Designing a minibinder for a YdhG-like domain-containing protein

The target is a YdhG-like domain-containing protein from the Terrabacteria group.

Target sequence: MERTNLSIESFLETVEAERLEDIQTLLKLGTELTLKEPKMWGTIVGYGSLHYKYKTGHEGDMPLFGFANRKNAITLYLSYDLEQYEILMDLGKYKIGKSCLYIKKLSDIDMDVLKELIQLGIKETLELDFITDNEERI

Starting binder: MRRIVELARRLAEEKGEQQVLDAYRQIEDLARRYERAGGEERRRLRREVIIAVSFFSALYAFSDDEDSPDYRELVRLHREFKQ

Folding the sequences together gives this model.
């Protein structure tokens, strides 16, 4: 997966008025938690960049954390194994996939729990032995 | 384990995206080593397979939604294998 040259400003022009405040809140939160600027990865707003390299020799890049503005939900890409976290019970109103979270609006969820989930997902992913952080030396 | 590998193969071939295919091949390689291993090596490889399937599932979700019947079955079998 590669970053695109699409701007965050262009992405914001596509966001429906009722979601704009929530999307801007997520943009700020992502920068706060990663100390990185958001970039577009296709349709995904992503923070940071990790590199994976398999023993088979295959490799690629992906963001550490991201979200997308989908027609029916805001989709949050938090962890490769989201279901393992018990604090999901305290998050609020959402739908869960294996590796992503679907919400209608941020007021449906506890933002402190979301912040912790994002931090846990980043930490867990960076601990994988086939992962390196493209944008951090330590 | 055989069923997990077969579902990953089908999903990767249907998607046709290189990063998903690469993730499937990692699962296939680890699964072959797991089947031939014993003792401590087998326990280590079991953990590696579990993680590889999780990562495959995440990469798959980046480019599509999660409503495929094969994807749901893979997730179910993965949960059982982790037990």
């Amino acid at each position: 997966m590669e970053r695109t040259n699409l701007s965050i400003e262009s992405f914001l022009e596509t966001v429906e008025a009722e979601r704009l405040e929530d999307i801007q809140t997520l943009l700020k939160l992502g920068t706060e938690l990663t100390l990185k600027e958001p970039k577009m990865w296709g349709t995904i707003v992503g923070y940071g960049s990790l590199h994976y390299k398999y023993k088979t020799g295959h490799e690629g890049d992906m963001p550490l954390f991201g979200f997308a503005n989908r027609k029916n939900a805001i989709t949050l890409y938090l962890s490769y194994d989201l279901e393992q976290y018990e604090i999901l019970m305290d998050l609020g109103k959402y739908k869960i996939g294996k590796s992503c979270l679907y919400i209608k609006k941020l007021s449906d969820i506890d933002m402190d729990v979301l912040k912790e989930l994002i931090q846990l997902g980043i930490k867990e992913t960076l601990e994988l032995d086939f992962i390196t952080d493209n944008e951090e030396r330590i | 384990m055989r069923r997990i590998v077969e579902l990953a193969r089908r999903l990767a071939e249907e998607k046709g995206e290189q990063q998903v295919l690469d993730a499937y091949r990692q699962i296939e390689d680890l699964a072959r080593r797991y089947e031939r291993a014993g003792g401590e090596e087998r326990r280590r490889l079991r953990r590696e397979v579990i993680i590889a399937v999780s990562f495959f599932s995440a990469l798959y979700a980046f480019s599509d939604d999660e409503d495929s019947p094969d994807y749901r079955e893979l997730v179910r079998l993965h949960r059982e294998f982790k037990q």

All structures and binding effects described here were predicted by computation, not measured.

Round 1. The binder mutations A58→E and L59→M, both in helix 3, were strongly disfavored by the calculation. A58 had rested against target Y80, while L59 only grazed target Y52, Y54 and M62. The variant could not be placed reliably, but a charged glutamate may fit poorly where a methyl group met an aromatic ring.

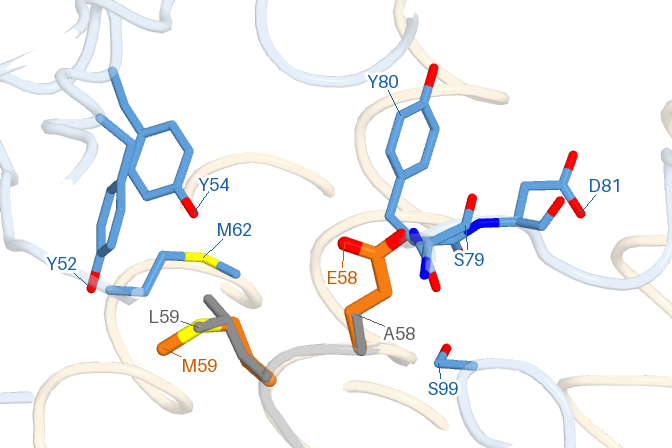
A58→E and L59→M overlaid on the earlier pose near target Y52, M62 and Y80, with old side chains gray, new ones orange and target residues blue. Only one of the repeated predictions is pictured each time, with dashes for its possible hydrogen bonds; some don't hold up in repeat predictions, and the text doesn't count them.

Round 2. With D22→H in helix 2 and E66→L in a loop, the ranking was essentially unchanged. H22 kept the contact with target H58, reached target Y54 and hydrogen-bonded to target Y52 and the E59 backbone. However, binder Q19 and position 66 lost hydrogen bonds to the backbones of target M1 and K98, respectively. Gains and losses may have cancelled, and the starting design remained the parent sequence.

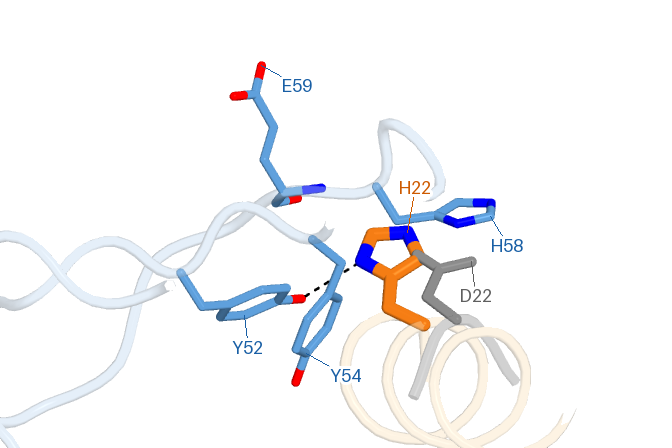
D22→H beside target Y52, Y54, H58 and E59.

Round 3. Q26→H in helix 2, paired with F55→M in helix 3, ranked worse. Position 26 still touched target Y54. F55 had nestled among target Y52, Y54, M62, Y80, F130 and I131, whereas methionine retained only Y52 and F130. A flexible chain probably fills this largely aromatic pocket less well than a flat ring.

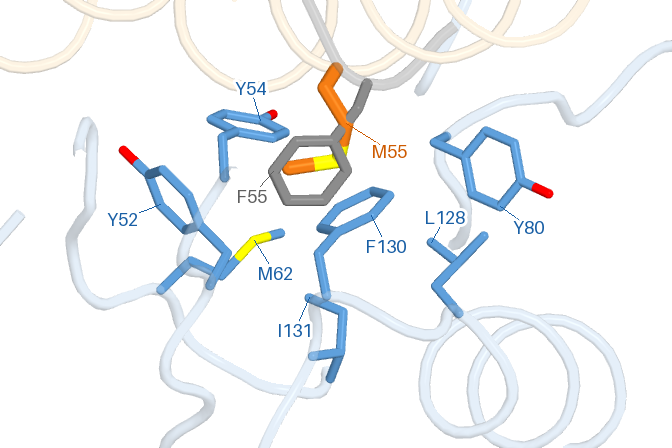
F55→M among target Y52, Y54, M62, Y80 and F130.

Round 4. Q19→V and D22→Q, both in helix 2, were predicted to destabilize the complex greatly. Q19 had hydrogen-bonded to the backbone of target M1, which a valine side chain cannot do, and D22 had lain against target H58. With the variant's position uncertain, the cause stayed open.

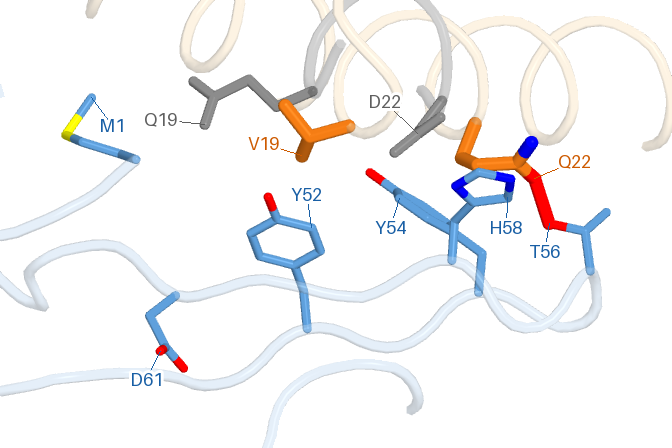
Q19→V and D22→Q near target M1 and H58.

Round 5. The calculation disfavored E48→W with F55→I in helix 3. No dependable binding geometry emerged. Tryptophan could not replace the salt bridge from E48 to target K55, and isoleucine removed the ring from the aromatic pocket, so either might have contributed.

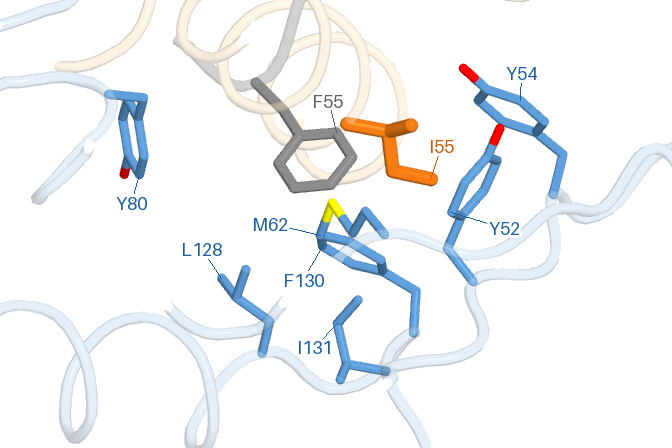
F55→I near target Y52, Y54, Y80 and F130.

Round 6. R25→L in helix 2 together with F55→Y ranked far worse. R25 had touched target H58. Tyrosine preserved the ring at binder position 55, but its hydroxyl may have lacked room or a partner in the pocket. The modelled arrangement was too uncertain to confirm this.

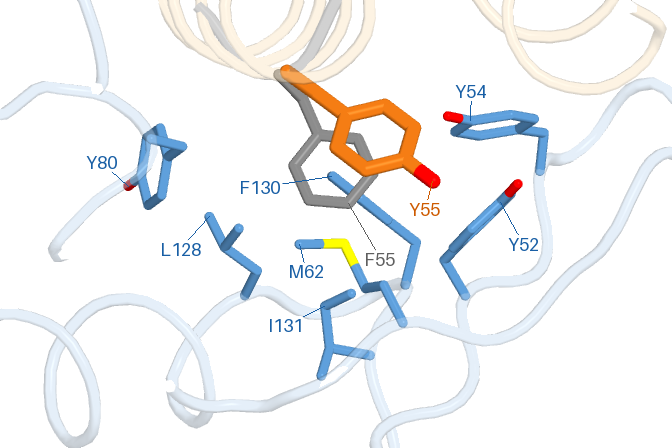
F55→Y overlaid on the earlier pose near target Y52, M62 and F130.

Round 7. A23→I in helix 2 and E66→F were heavily disfavored, and the binder had no trustworthy placement. A23 had only brushed target Y54, while E66 had touched target G97 and hydrogen-bonded to the K98 backbone. Leucine lost that bond in round 2 without a net penalty, so added bulk at either site is another possible cause.

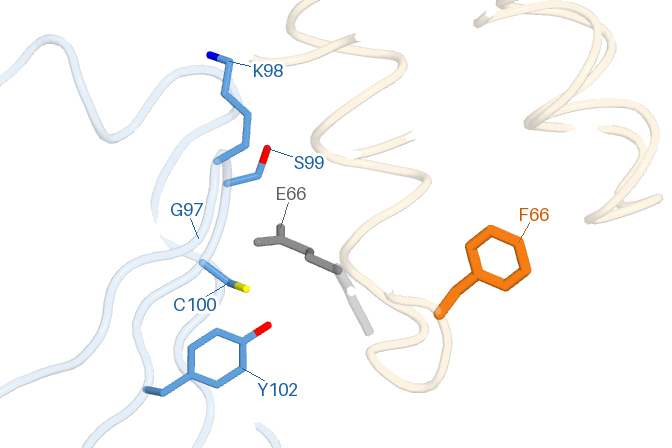
E66→F overlaid on the earlier pose near target G97, K98 and Y102.

Round 8. Q26→E with S57→F, in helices 2 and 3, was predicted to stabilize the complex greatly. E26 stayed against target Y54 and added hydrogen bonds to the backbones of target K55 and T56, as suits a carboxylate facing loop amides. F57 met target K98, as serine had, but offered more surface to the lysine's hydrocarbon stem. Binder D22 also gained a hydrogen bond to target H58. The two mutations' shares could not be separated, and both entered the parent sequence.

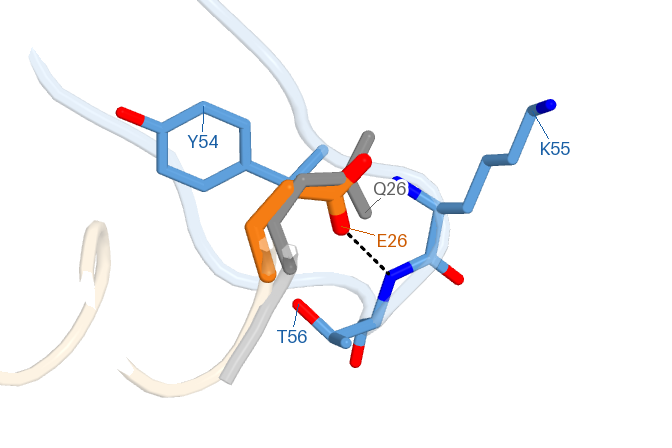
Q26→E beside target Y54, K55 and T56.

Round 9. E26→Y combined with F62→I in helix 3 ranked worse than the new parent sequence. Y26 touched target Y54 and F130 but gave up both hydrogen bonds to the loop. F62 had spanned target M1, I44, M62, P63 and Y77; isoleucine reached only M1, though the binder's backbone bond to target R70 survived. Both losses plausibly mattered.

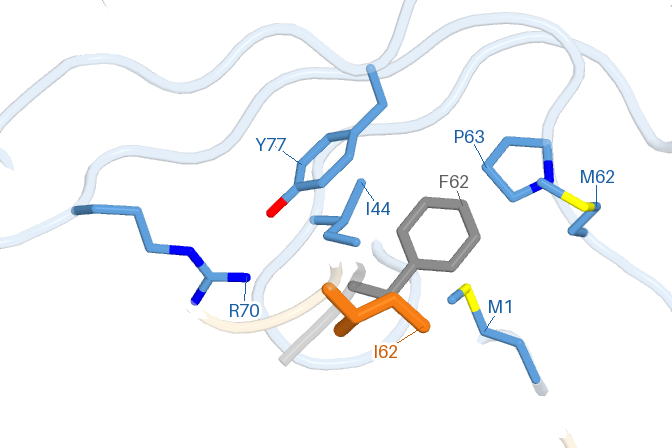
F62→I near target M1, I44, M62, P63 and Y77.

Round 10. E26→M and A58→E were predicted to be strongly destabilizing, with no reliable model of the complex. Methionine lacked the carboxylate that had held the target's K55–T56 loop. Glutamate again replaced the small residue beside target Y80, as in round 1, making it a suspect, although it was never tested alone.

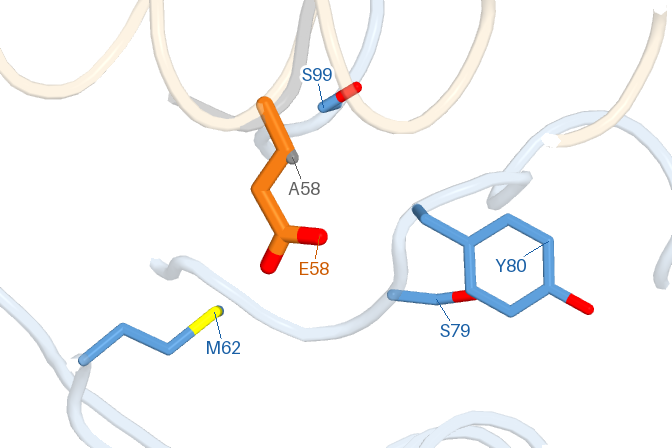
A58→E near target M62, S79, Y80 and S99.

Round 11. D22→E plus F57→Y ranked far worse. E22 still touched target H58 but no longer hydrogen-bonded to it. Y57 remained against target K98, while binder H78 lost its hydrogen bond to that lysine. Binder E26 gained one to target T56. These modest shifts did not fully explain so large a drop.

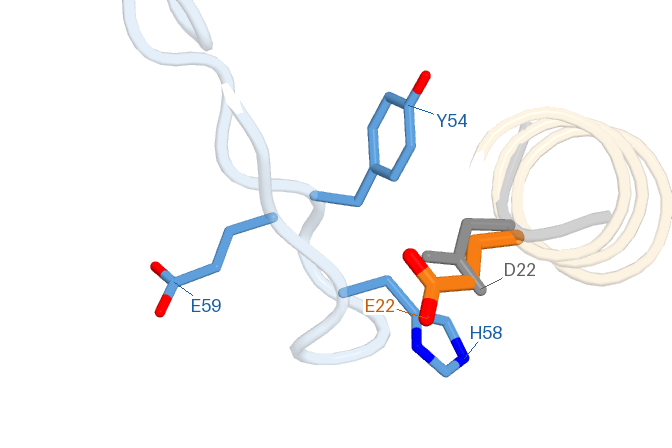
D22→E beside target Y54, H58 and E59.

Round 12. The calculation strongly disfavored D22→E with F57→L, and could not position the binder with confidence. Leucine took away the ring beside target K98. Since E22 was shared with round 11, its extra methylene may be a poor match for target H58, but position 57 changed both times too.

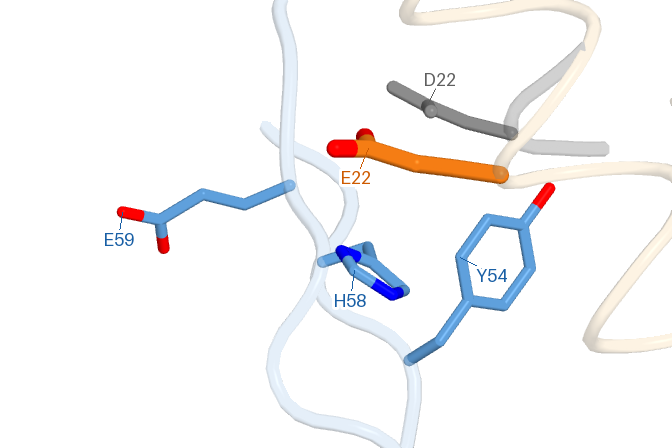
D22→E near target Y54, H58 and E59.

Round 13. F55→I and F62→Y were predicted to destabilize the complex. Y62 preserved all the phenylalanine's contacts, whereas I55 touched only target Y80 and F130, losing Y52, Y54, M62 and I131. The poorly filled pocket around binder position 55 seemed the likelier cause.

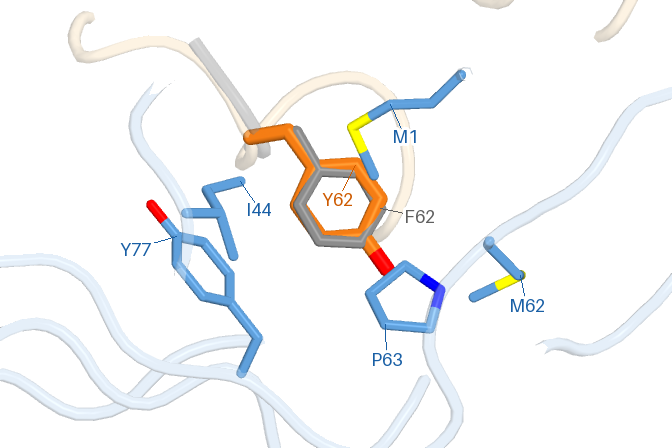
F62→Y among target M1, I44, M62, P63 and Y77.

Round 14. R25→Y and F62→Y ranked better. R25 had only skimmed target T56 and H58 in this parent sequence, but Y25 settled against H58, plausibly helped by its flat ring. Y62 again kept its neighbors. In the adjoining binder loop, D64 gained a salt bridge to target R70 and D65 a hydrogen bond to target Y102. Neither tyrosine could be credited alone, and both were carried forward.

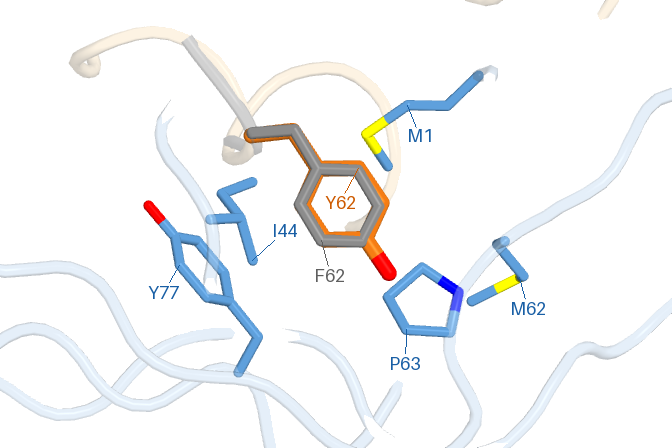
F62→Y beside target M1, I44, M62, P63 and Y77.

Round 15. F57→Q, along with K82→H in helix 4, was sharply disfavored relative to the updated parent sequence. Q57 still met target K98, though without a ring, and H82 lost the lysine's salt bridge to target D81. Binder E26 also released the target's K55–T56 backbone. New contacts from binder D22 to target Y52 and Y54 apparently did not compensate.

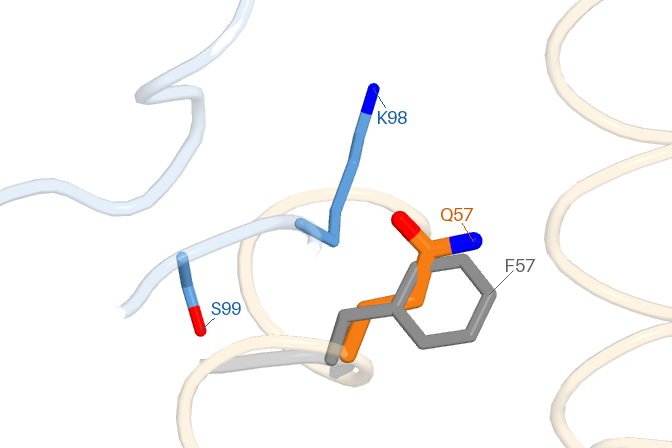
F57→Q beside target K98 and S99.

Round 16. For E26→D with K82→Y, the calculation predicted a large destabilization and left the binding geometry unresolved. Aspartate kept the charge but may have been too short to reach the target's K55–T56 backbone. Tyrosine, like histidine in the previous round, removed the lysine that paired with target D81.

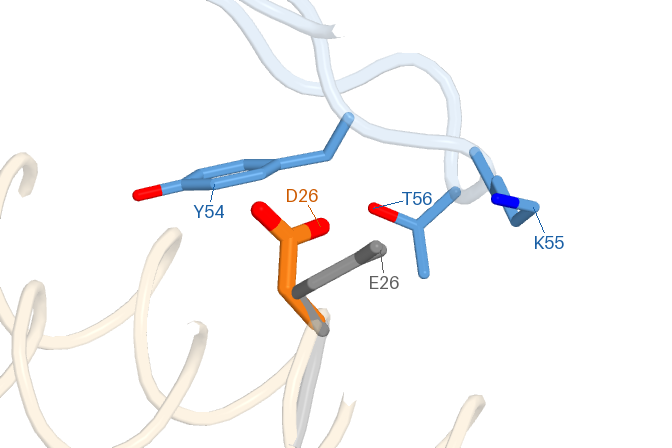
E26→D overlaid on the earlier pose near target Y54, K55 and T56.

Round 17. S54→N and A61→F in helix 3 ranked much worse. N54 kept the contact with target Y80 and added D81, while F61 pressed against target C100, which alanine had hardly reached. The contacts did not explain the result, though larger side chains might crowd this face of the helix.

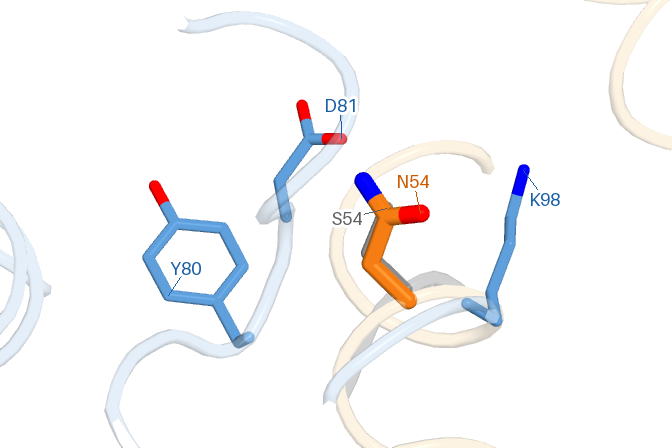
S54→N near target Y80, D81 and K98.

Round 18. I51→V in helix 3 and Y62→D were strongly disfavored. The shorter valine kept target F130 but lost L128. D62 held none of the tyrosine's contacts, and the bonds from binder D64 and D65 to target R70 and Y102 disappeared. A small, charged side chain was probably ill suited to this broad, mostly nonpolar patch.

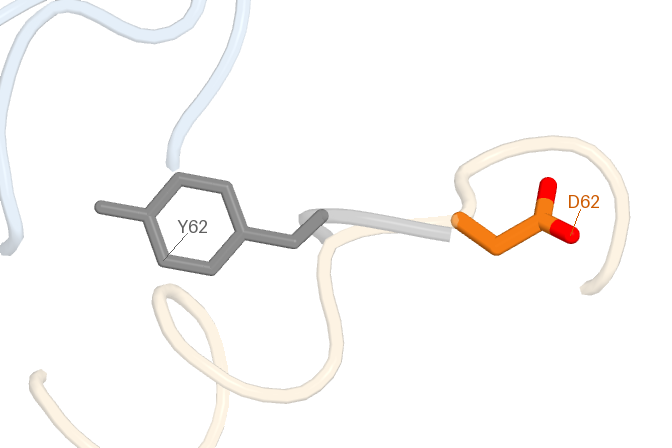
Y62→D with the old binder overlaid on the new pose and no target residue near enough to draw.

Round 19. F55→R and the loop mutation D65→H ranked far worse, without a credible placement on the target. In the parent arrangement, arginine would bring a charge into the hydrophobic pocket, and histidine might disturb the hydrogen bond from D65 to target Y102. Either could have been costly.

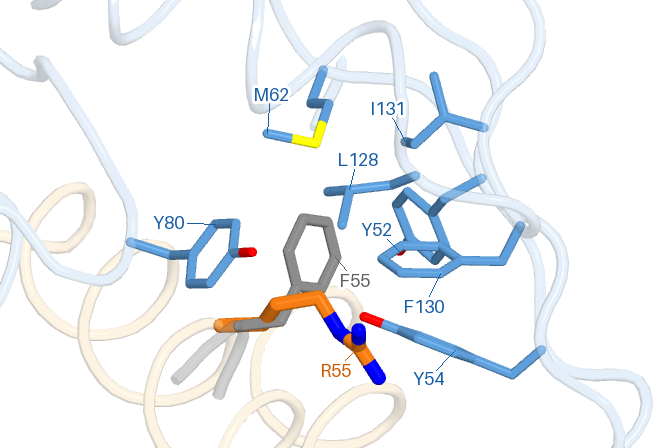
F55→R near target Y52, Y54, M62, L128 and F130.

The best design overall came from round 14 and carried R25→Y, Q26→E, S57→F and F62→Y. It ranked far better than the start, and its interface was predicted with confidence.

Final binder: MRRIVELARRLAEEKGEQQVLDAYYEIEDLARRYERAGGEERRRLRREVIIAVSFFFALYAYSDDEDSPDYRELVRLHREFKQ

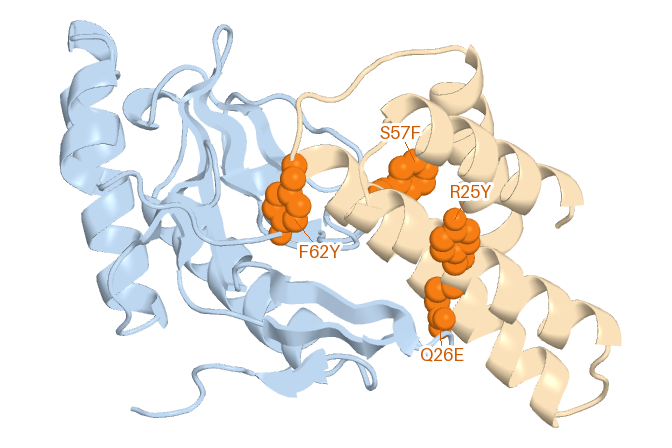
The final complex, with the target pale blue, the binder pale orange and side chains that differ from the start as orange spheres.

The predictions favor two aromatic anchors on binder helix 3: phenylalanine at 55, in the pocket formed by target Y52, Y54, M62, L128, F130 and I131, and tyrosine or phenylalanine at 62, across target M1, I44, M62, P63 and Y77. Around them, they favor binder F57 against target K98, E26 at the target's K55–T56 backbone, and D22 and Y25 beside target H58. The best design also paired binder E48, D64 and K82 with the oppositely charged target K55, R70 and D81.

Because mutations came in pairs, individual preferences remain inferences. Still, the calculations argue against replacing F55, removing the ring at 62, substituting E26 or F57, lengthening D22, giving up the lysine at 82, or enlarging the small binder residues S54, A58 and A61.